# Greasy Patch, Charged Rim: Building a Minibinder Against a DUF4286 Family Protein

A binder for this site has to solve two problems at once. The target surface offers a small greasy patch, which favors water-shy side chains, but lysines and arginines crowd around it, and their positive charges are costly to bury without a partner. The target is a DUF4286 family protein from a Dehalococcoidia bacterium, and the binder is a minibinder of 63 residues. The structures here are predictions, and the verdicts on binding rest on how those predicted interfaces scored, not on measurement. Whether any of these designs really binds is unknown.

Target sequence: MAAKQSYLWLVWTRCAPELEAEFNKWYDEVHIPMLTRDGHIVSVRRLKLSGLVESPQPPYLAIYEFKDEATFKLWLAGDALADARKEMKETWDGRDMEIKSRAFYAPVSHWG

Starting binder sequence: HKLTREEIVERFGINVLGDNDDAEKLLDKFTEEDFDELSRIEEEEGELQAKIYFGMKYLKYSN

Predicted structure:
């Protein structure tokens, strides 16, 4: 079994509770398809905070896997992301939804 | 050639950030070194590398 080497782009978000159904449907049916169309993203996982925390955290996390840092940079510069950002602004601008934080992590080690 | 602010917004606003107003906001945070480095990269390495640099700066100044 080959050792897993994952480069991860993490995006934390929140929205008003009454928008959650629409936000999650939009994310899965519109946003992810747009973000992934250029083939640079290996996989996407979306997670909801369980409440088991030591400190306040945003309630939603999207994890985007890339092959390496170079591929992530190509995605940052590409049309798929630019179009997705534009569509997101058109849909959500002025609404109670926020990106709270974003970070890119390189692999250090893997167990399992 | 040094890229002007107007050229940067035209070439990288919609095309990298999806919005020219967001590019203007980013450039309000650019230092002279940032402007110089973007121009150097575009000249010496090409437009793709300049787009990458611009996208990376957006992330830096948005956090």
């Amino acid at each position: 079994m080959a050792a897993k080497q994952s480069y991860l782009w993490l995006v934390w978000t929140r929205c008003a509770p009454e928008l959650e159904a629409e936000f999650n449907k939009w994310y899965d049916e519109v946003h992810i398809p747009m973000l992934t169309r250029d083939g640079h993203i290996v996989s996407v996982r979306r997670l909801k905070l369980s409440g088991l925390v030591e400190s306040p955290q945003p309630p939603y996390l999207a994890i985007y896997e890339f092959k390496d840092e170079a591929t992530f940079k190509l995605w940052l510069a590409g049309d798929a992301l630019a179009d997705a950002r534009k569509e997101m602004k058109e849909t959500w601008d002025g609404r109670d939804m926020e990106i709270k934080s974003r970070a890119f992590y390189a692999p250090v080690s893997h167990w399992g | 050639h040094k890229l002007t602010r107007e050229e940067i917004v035209e070439r990288f606003g919609i095309n990298v950030l999806g919005d020219n107003d967001d590019a203007e906001k980013l450039l309000d945070k650019f230092t002279e070194e940032d402007f110089d480095e973007l121009s150097r990269i575009e000249e010496e390495e090409g437009e793709l590398q300049a787009k990458i640099y611009f996208g990376m700066k957006y992330l830096k100044y948005s956090n």

On the target, W9, L74, L76 and A77 formed the greasy part, and K73, R85, K86, K89 and R102 supplied positive charge. D79 was a lone acid nearby. The starting binder laid its last helix, helix 4, over the patch: L48 packed on L74, K51 on A77, I52 on K73, M56 on K73 and L76, and L59 on W9, F72 and L76. Y58 packed on R85. A loop before helix 2 approached from the side, where the backbone of V16 hydrogen-bonded to R85, and D19 and D22 formed salt bridges with K89. At the tail, the side chain of N63 hydrogen-bonded to the backbone of R102.

## The last helix over the greasy patch

Step 1 combined K29Y/E47F/G55A/S62F. Predicted affinity stayed about level, so the starting design remained the running best. Binder positions 29 (helix 2) and 47 (helix 4) had no steady target contact before or after. G55 had only grazed L76, while A55 packed on L76 and A77. S62 had brushed R102, and F62 hydrogen-bonded to it through its backbone. The contacts do not show why these additions brought no predicted gain, or whether one mutation offset another.

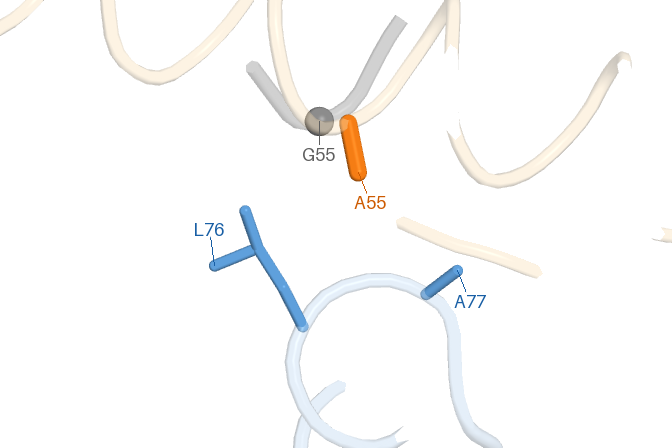
G55A, one of the mutations in step 1, near target residues L76 and A77, with the old side chain in gray, the new one in orange and the target in blue. The close-ups each come from a single predicted structure, whose polar contacts are dashed; only those that persist from model to model count as bonds in the text.

Step 2 was L48Q, on the same helix, and the modelled interface deteriorated. Both L48 and Q48 packed on the target's L74. Glutamine is similar in length but polar, so it was probably a less natural partner for a greasy leucine. The running best kept L48.

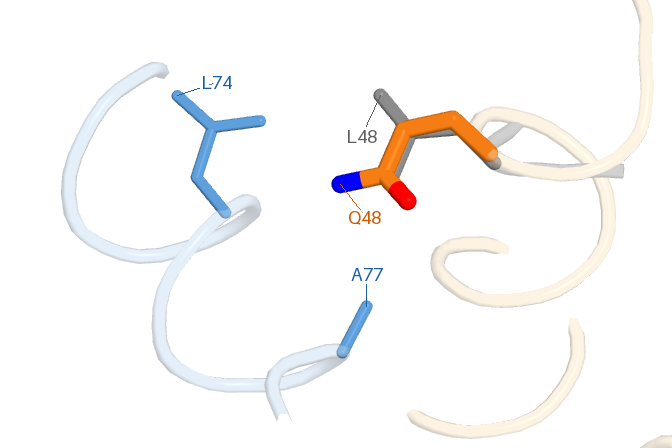
L48Q on helix 4, beside target residues L74 and A77.

## The loop beside R85

V16T, in the loop before helix 2, made up step 3, and it was predicted to diminish binding by a wide margin. V16 had offered R85 a backbone hydrogen bond; with T16, the model no longer placed the binder reliably, so no new contacts can be read. Threonine is close to valine in size but polar, which may suit this spot less. V16 stayed.

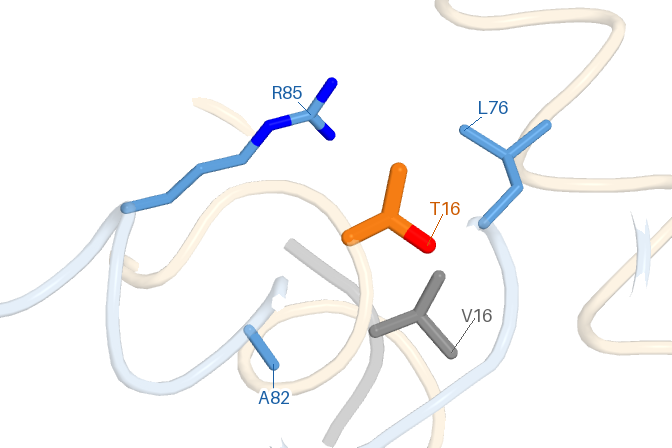
V16T in the binder's loop, near target residues L76, A82 and R85.

Step 4 changed the next loop residue, L17E, and predicted affinity was far lower. L17 had made only slight contact with R85, and E17 left no dependable placement to examine. An acid might have been expected to suit a site with R85 and K86 nearby, so charge alone does not account for the result, and the contacts offer no other explanation. The running best was unchanged.

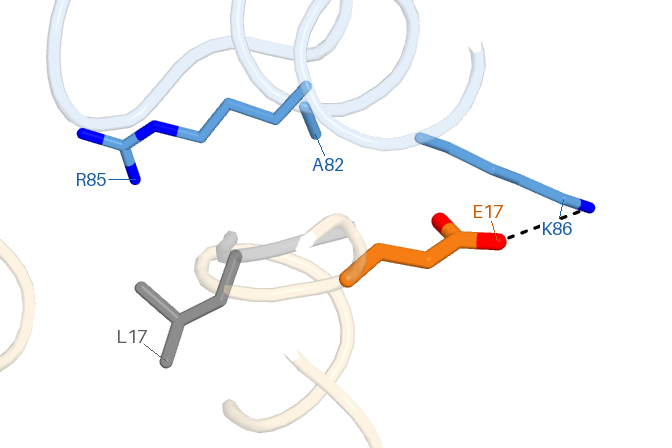
L17E in the binder's loop, near target residues A82, R85 and K86.

Step 5 brought together V16W/L17Q/G18I/I52F, three loop mutations and one on helix 4. The modelled interface deteriorated greatly, and the starting design stayed in place. Before the change, V16 held R85 through its backbone, L17 grazed R85, G18 grazed A82 and K86, and I52 packed on K73. None of these contacts could be traced afterward, because the binder's position became uncertain. Three of the four replacements were bulkier, so crowding is a plausible cause, but the blame cannot be divided among them.

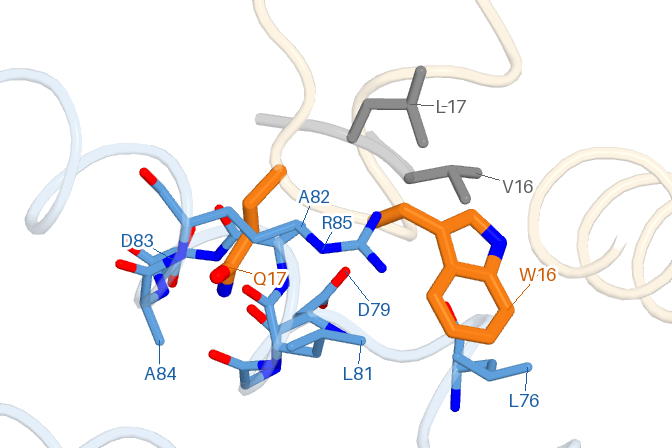
V16W and L17Q from step 5, laid onto the earlier design's pose, near target residues A82 and R85.

## Helix 4 against L74, L76 and A77

In step 6, position 48 was changed again, this time by L48A, and predicted affinity fell sharply. L48 had packed on L74, whereas the A48 design had no trustworthy pose. Alanine is much shorter than leucine or glutamine, so it probably could not cover L74 as either of them did. L48 was retained.

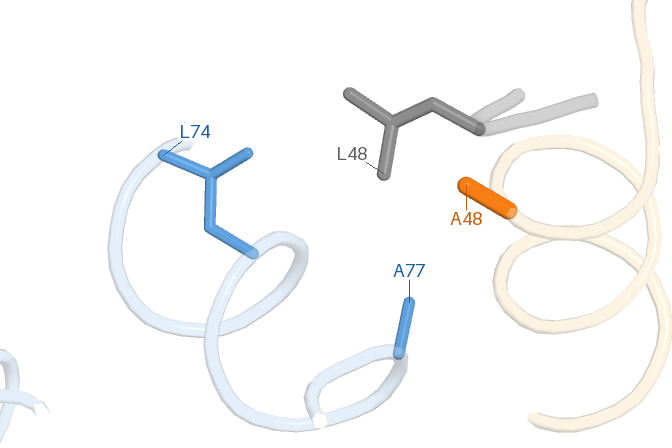
L48A on helix 4, beside target residues L74 and A77.

Step 7 tested G55A by itself. It was predicted to boost binding and became the running best. G55 had barely met L76, and A55 packed on it. The extra methyl group is small and greasy, a likely match for this part of the patch. The gain came even though the backbone hydrogen bond from V16 to R85 disappeared from the model.

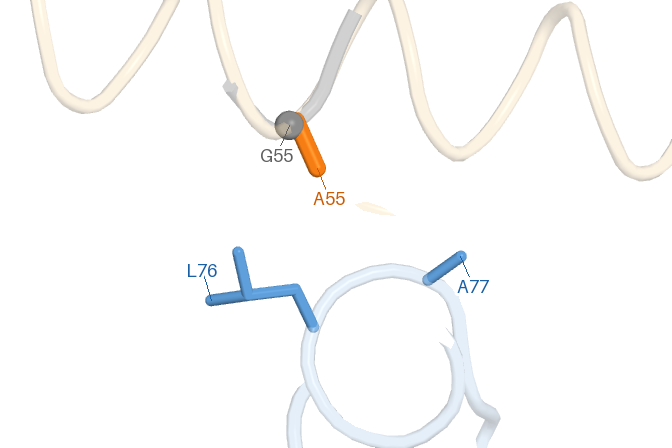
G55A on helix 4, facing target residues L76 and A77.

Step 8 was K51R, one turn earlier on the helix, and it left predicted affinity essentially where it was. K51 only skimmed A77 in the running best. The side chain of R51 hydrogen-bonded to the backbone of A77 and formed a salt bridge with D79, a sensible pairing of opposite charges. Why these contacts earned no predicted gain is not clear from the model. K51 remained.

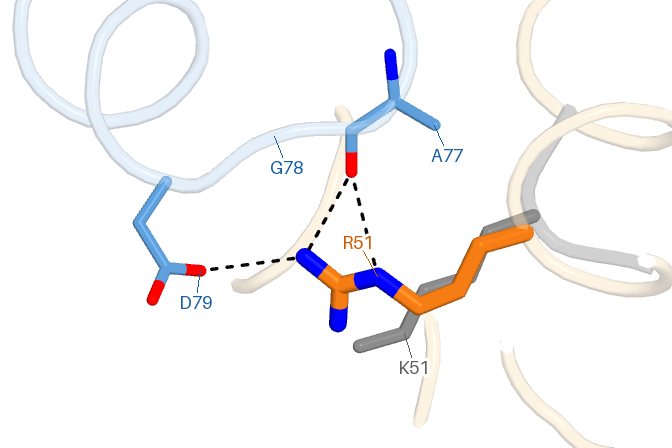
K51R on helix 4, near target residues A77, G78 and D79.

## The loop's glycine and the binder's tail

With G18A, step 9 added a single methyl group to the loop, and the modelled interface deteriorated severely. G18 had lightly touched A82 and K86; the A18 design could not be placed with confidence. Glycine has no side chain, so there may be no room here for even a small one. G18 was kept.

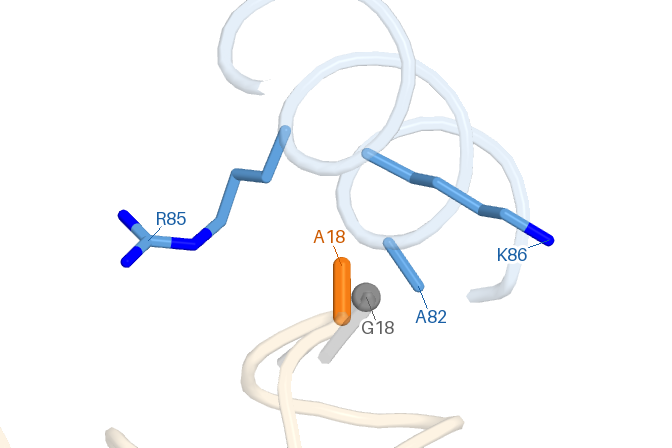
G18A in the binder's loop, near target residues A82, R85 and K86.

Step 10 was S62G, near the end of the chain, and predicted affinity held steady. Serine and glycine alike made only a passing contact with R102, so there was little at this position to lose. The running best kept S62.

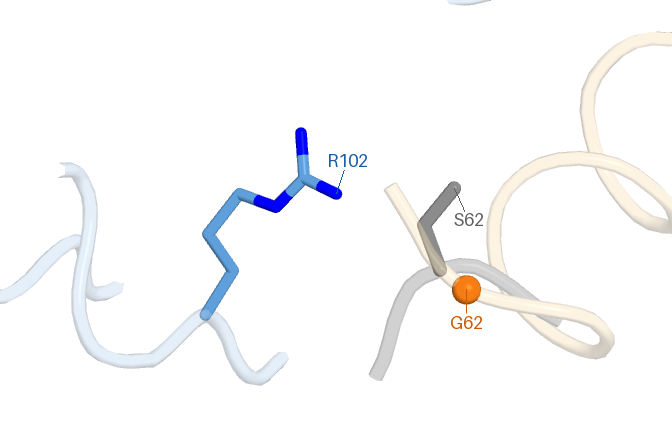
S62G near the binder's tail, beside target residue R102.

## The far end of helix 4

L59P was the mutation in step 11, and predicted affinity was much lower. L59 had packed on W9 and L76, joining the helix to the greasy patch, but with P59 the binder lost its reliable placement. Proline tends to disrupt helices, which probably matters more here than its size. L59 stayed.

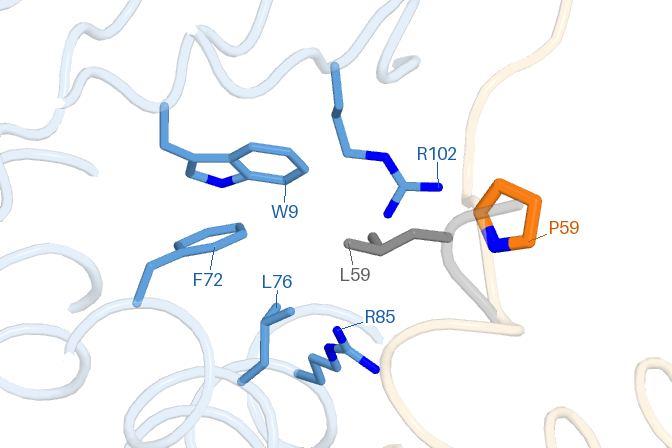
L59P on helix 4, laid onto the earlier design's pose, near target residues W9, L76 and R102.

Step 12 replaced another greasy contact through M56Y, which was predicted to diminish binding strongly. M56 had packed on K73 and L76. Y56 lost K73 and kept only a glancing touch on L76. A rigid aromatic ring probably fits this spot less well than methionine's slim, flexible chain. M56 was retained.

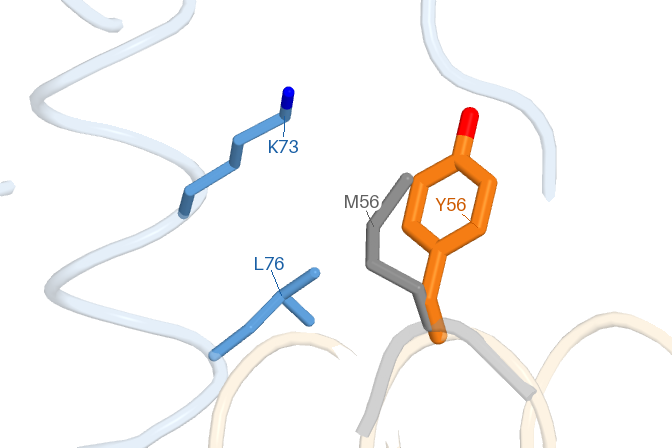
M56Y on helix 4, near target residues K73 and L76.

## The charged rim: K89, R85 and R102

Step 13, D19E, swapped one acid for another in the loop, and the modelled interface deteriorated. Both D19 and E19 packed on K89 and formed a salt bridge with it, so the listed contacts do not explain the drop. Glutamate is slightly longer, and that extra length may have been unwelcome. D19 remained in the running best.

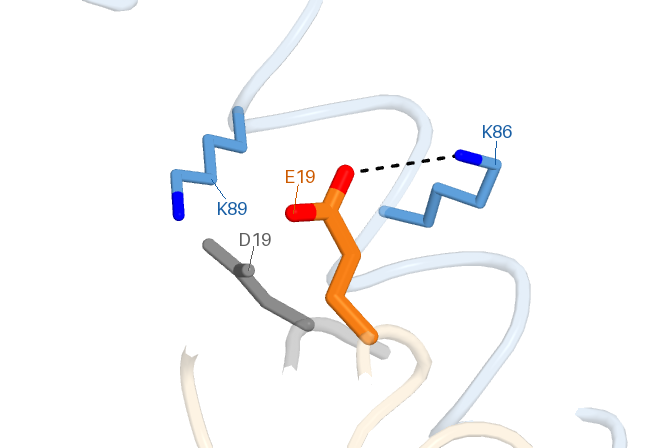
D19E in the binder's loop, near target residues K86 and K89.

Step 14 put an acid on helix 4 with Y58E. Predicted affinity was higher, and this design became the running best. Y58 had packed on R85, while E58 formed salt bridges with both R85 and R102. A negative side chain near two positive ones is the likely reason. S62 also gained a hydrogen bond to R102.

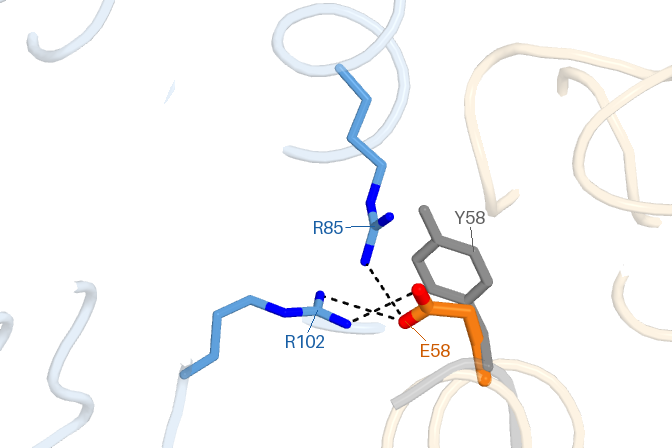
Y58E on helix 4, between target residues R85 and R102.

Step 15 joined L17V/G18P/D22N/E58D, and the modelled interface deteriorated drastically. In the running best, L17 grazed R85, G18 grazed A82, R85 and K86, D22 formed a salt bridge with K89, and E58 did so with R85 and R102. The new design had no dependable pose. D22N removed a negative charge facing K89, which may have contributed, but the four effects cannot be separated. E58 and its neighbors stayed.

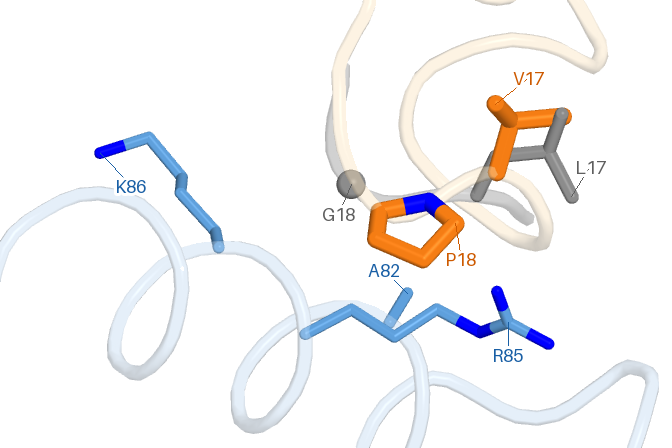
L17V and G18P from step 15, laid onto the earlier design's pose, near target residues A82, R85 and K86.

## Helix positions away from the contacts

Step 16 was D21E on helix 2, and predicted affinity did not move appreciably. Neither acid had a steady target contact, and the charge was unchanged. D21 was kept.

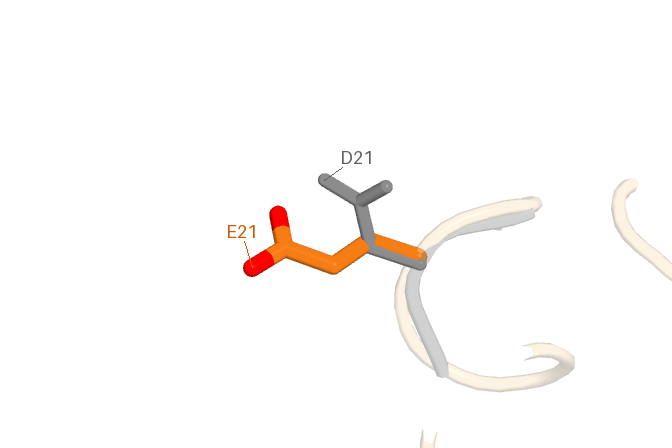
D21E on helix 2, with no target residue close enough to be drawn.

K60Q, on helix 4, followed in step 17 and was similarly neutral in its predicted effect. Neither K60 nor Q60 held a steady contact with the target, so losing a positive charge there seemed to matter little. K60 stayed in the running best.

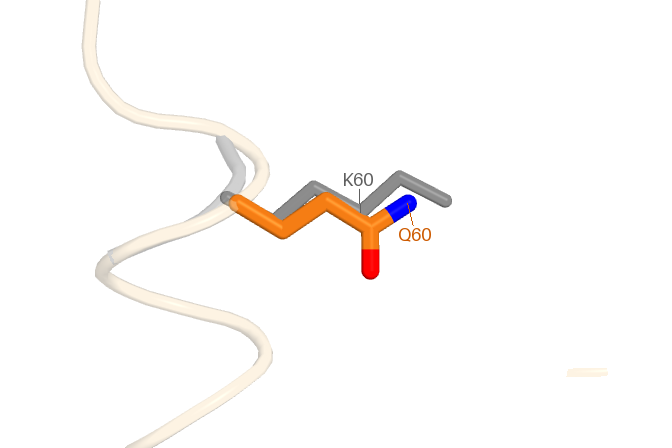
K60Q on helix 4, with no target residue close enough to be drawn.

## Loop, helix and tail together

Step 18 combined N15P/L48Q/K51R/S62N. The modelled interface improved, and this design became the running best. P15, in the loop, kept light contact with G78, D79 and A82 but not with A77. Q48 still packed on L74. R51 again hydrogen-bonded to the backbone of A77 and paired with D79. N62 merely grazed R102, where S62 had hydrogen-bonded to it. Elsewhere, A55 now packed on A77 and N63 on R102, while D19 lost its salt bridge with K89. On earlier backgrounds, L48Q alone had lowered predicted affinity and K51R alone had left it level. N15P and S62N were never tested alone, so the gain belongs to the combination.

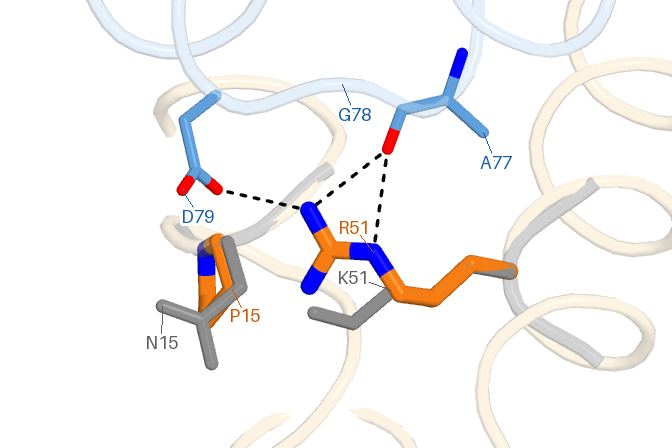
N15P and K51R from step 18, near target residues A77, G78 and D79.

## The finished complex

The design from step 18 was the overall best, with predicted affinity far higher than that of the starting binder. It carried N15P/L48Q/K51R/G55A/Y58E/S62N.

Final binder sequence: HKLTREEIVERFGIPVLGDNDDAEKLLDKFTEEDFDELSRIEEEEGEQQARIYFAMKELKYNN

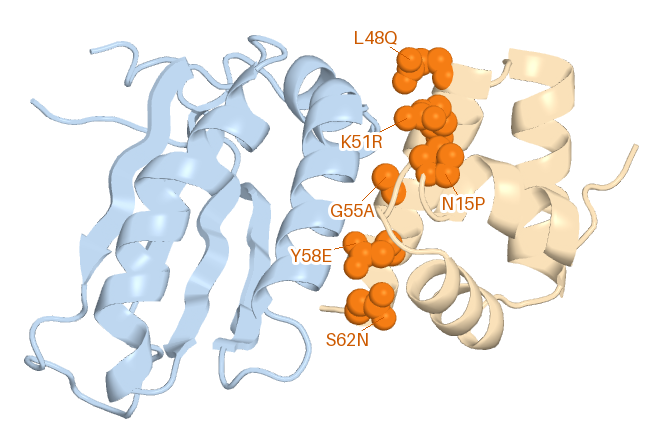
The whole final complex, with the target in pale blue, the binder in pale orange and the side chains that differ from the start as orange spheres.

## What this target wants from a binder

The predictions favor a helix that covers the greasy patch with side chains of carefully chosen size. Position 55 wants a small greasy residue, with alanine preferred to glycine. Positions 56 and 59 favor methionine and leucine; tyrosine at 56 and proline at 59 are best avoided. Position 52 held isoleucine throughout, and phenylalanine was tried there only in a failed combination. Position 48 needs length to cover L74, so alanine is a poor choice. Leucine beat glutamine when tested alone, yet glutamine sits in the final design, so that choice remains open.

Around the rim, the predictions favor opposite charges. Glutamate at 58 suits R85 and R102, and aspartate at 22 pairs with K89, although its replacement was tested only among other mutations. At 19, aspartate was preferred to glutamate. Arginine at 51 can reach D79, but its benefit is unproven on its own.

The loop calls for the most caution. Glycine at 18 should stay, since even alanine was predicted to be very harmful. V16 and L17 are also best left alone: threonine at 16 and glutamate at 17 each did badly by themselves, and the other replacements failed in combinations. Position 62 appears tolerant, while N63, never varied, kept its hold on the backbone of R102.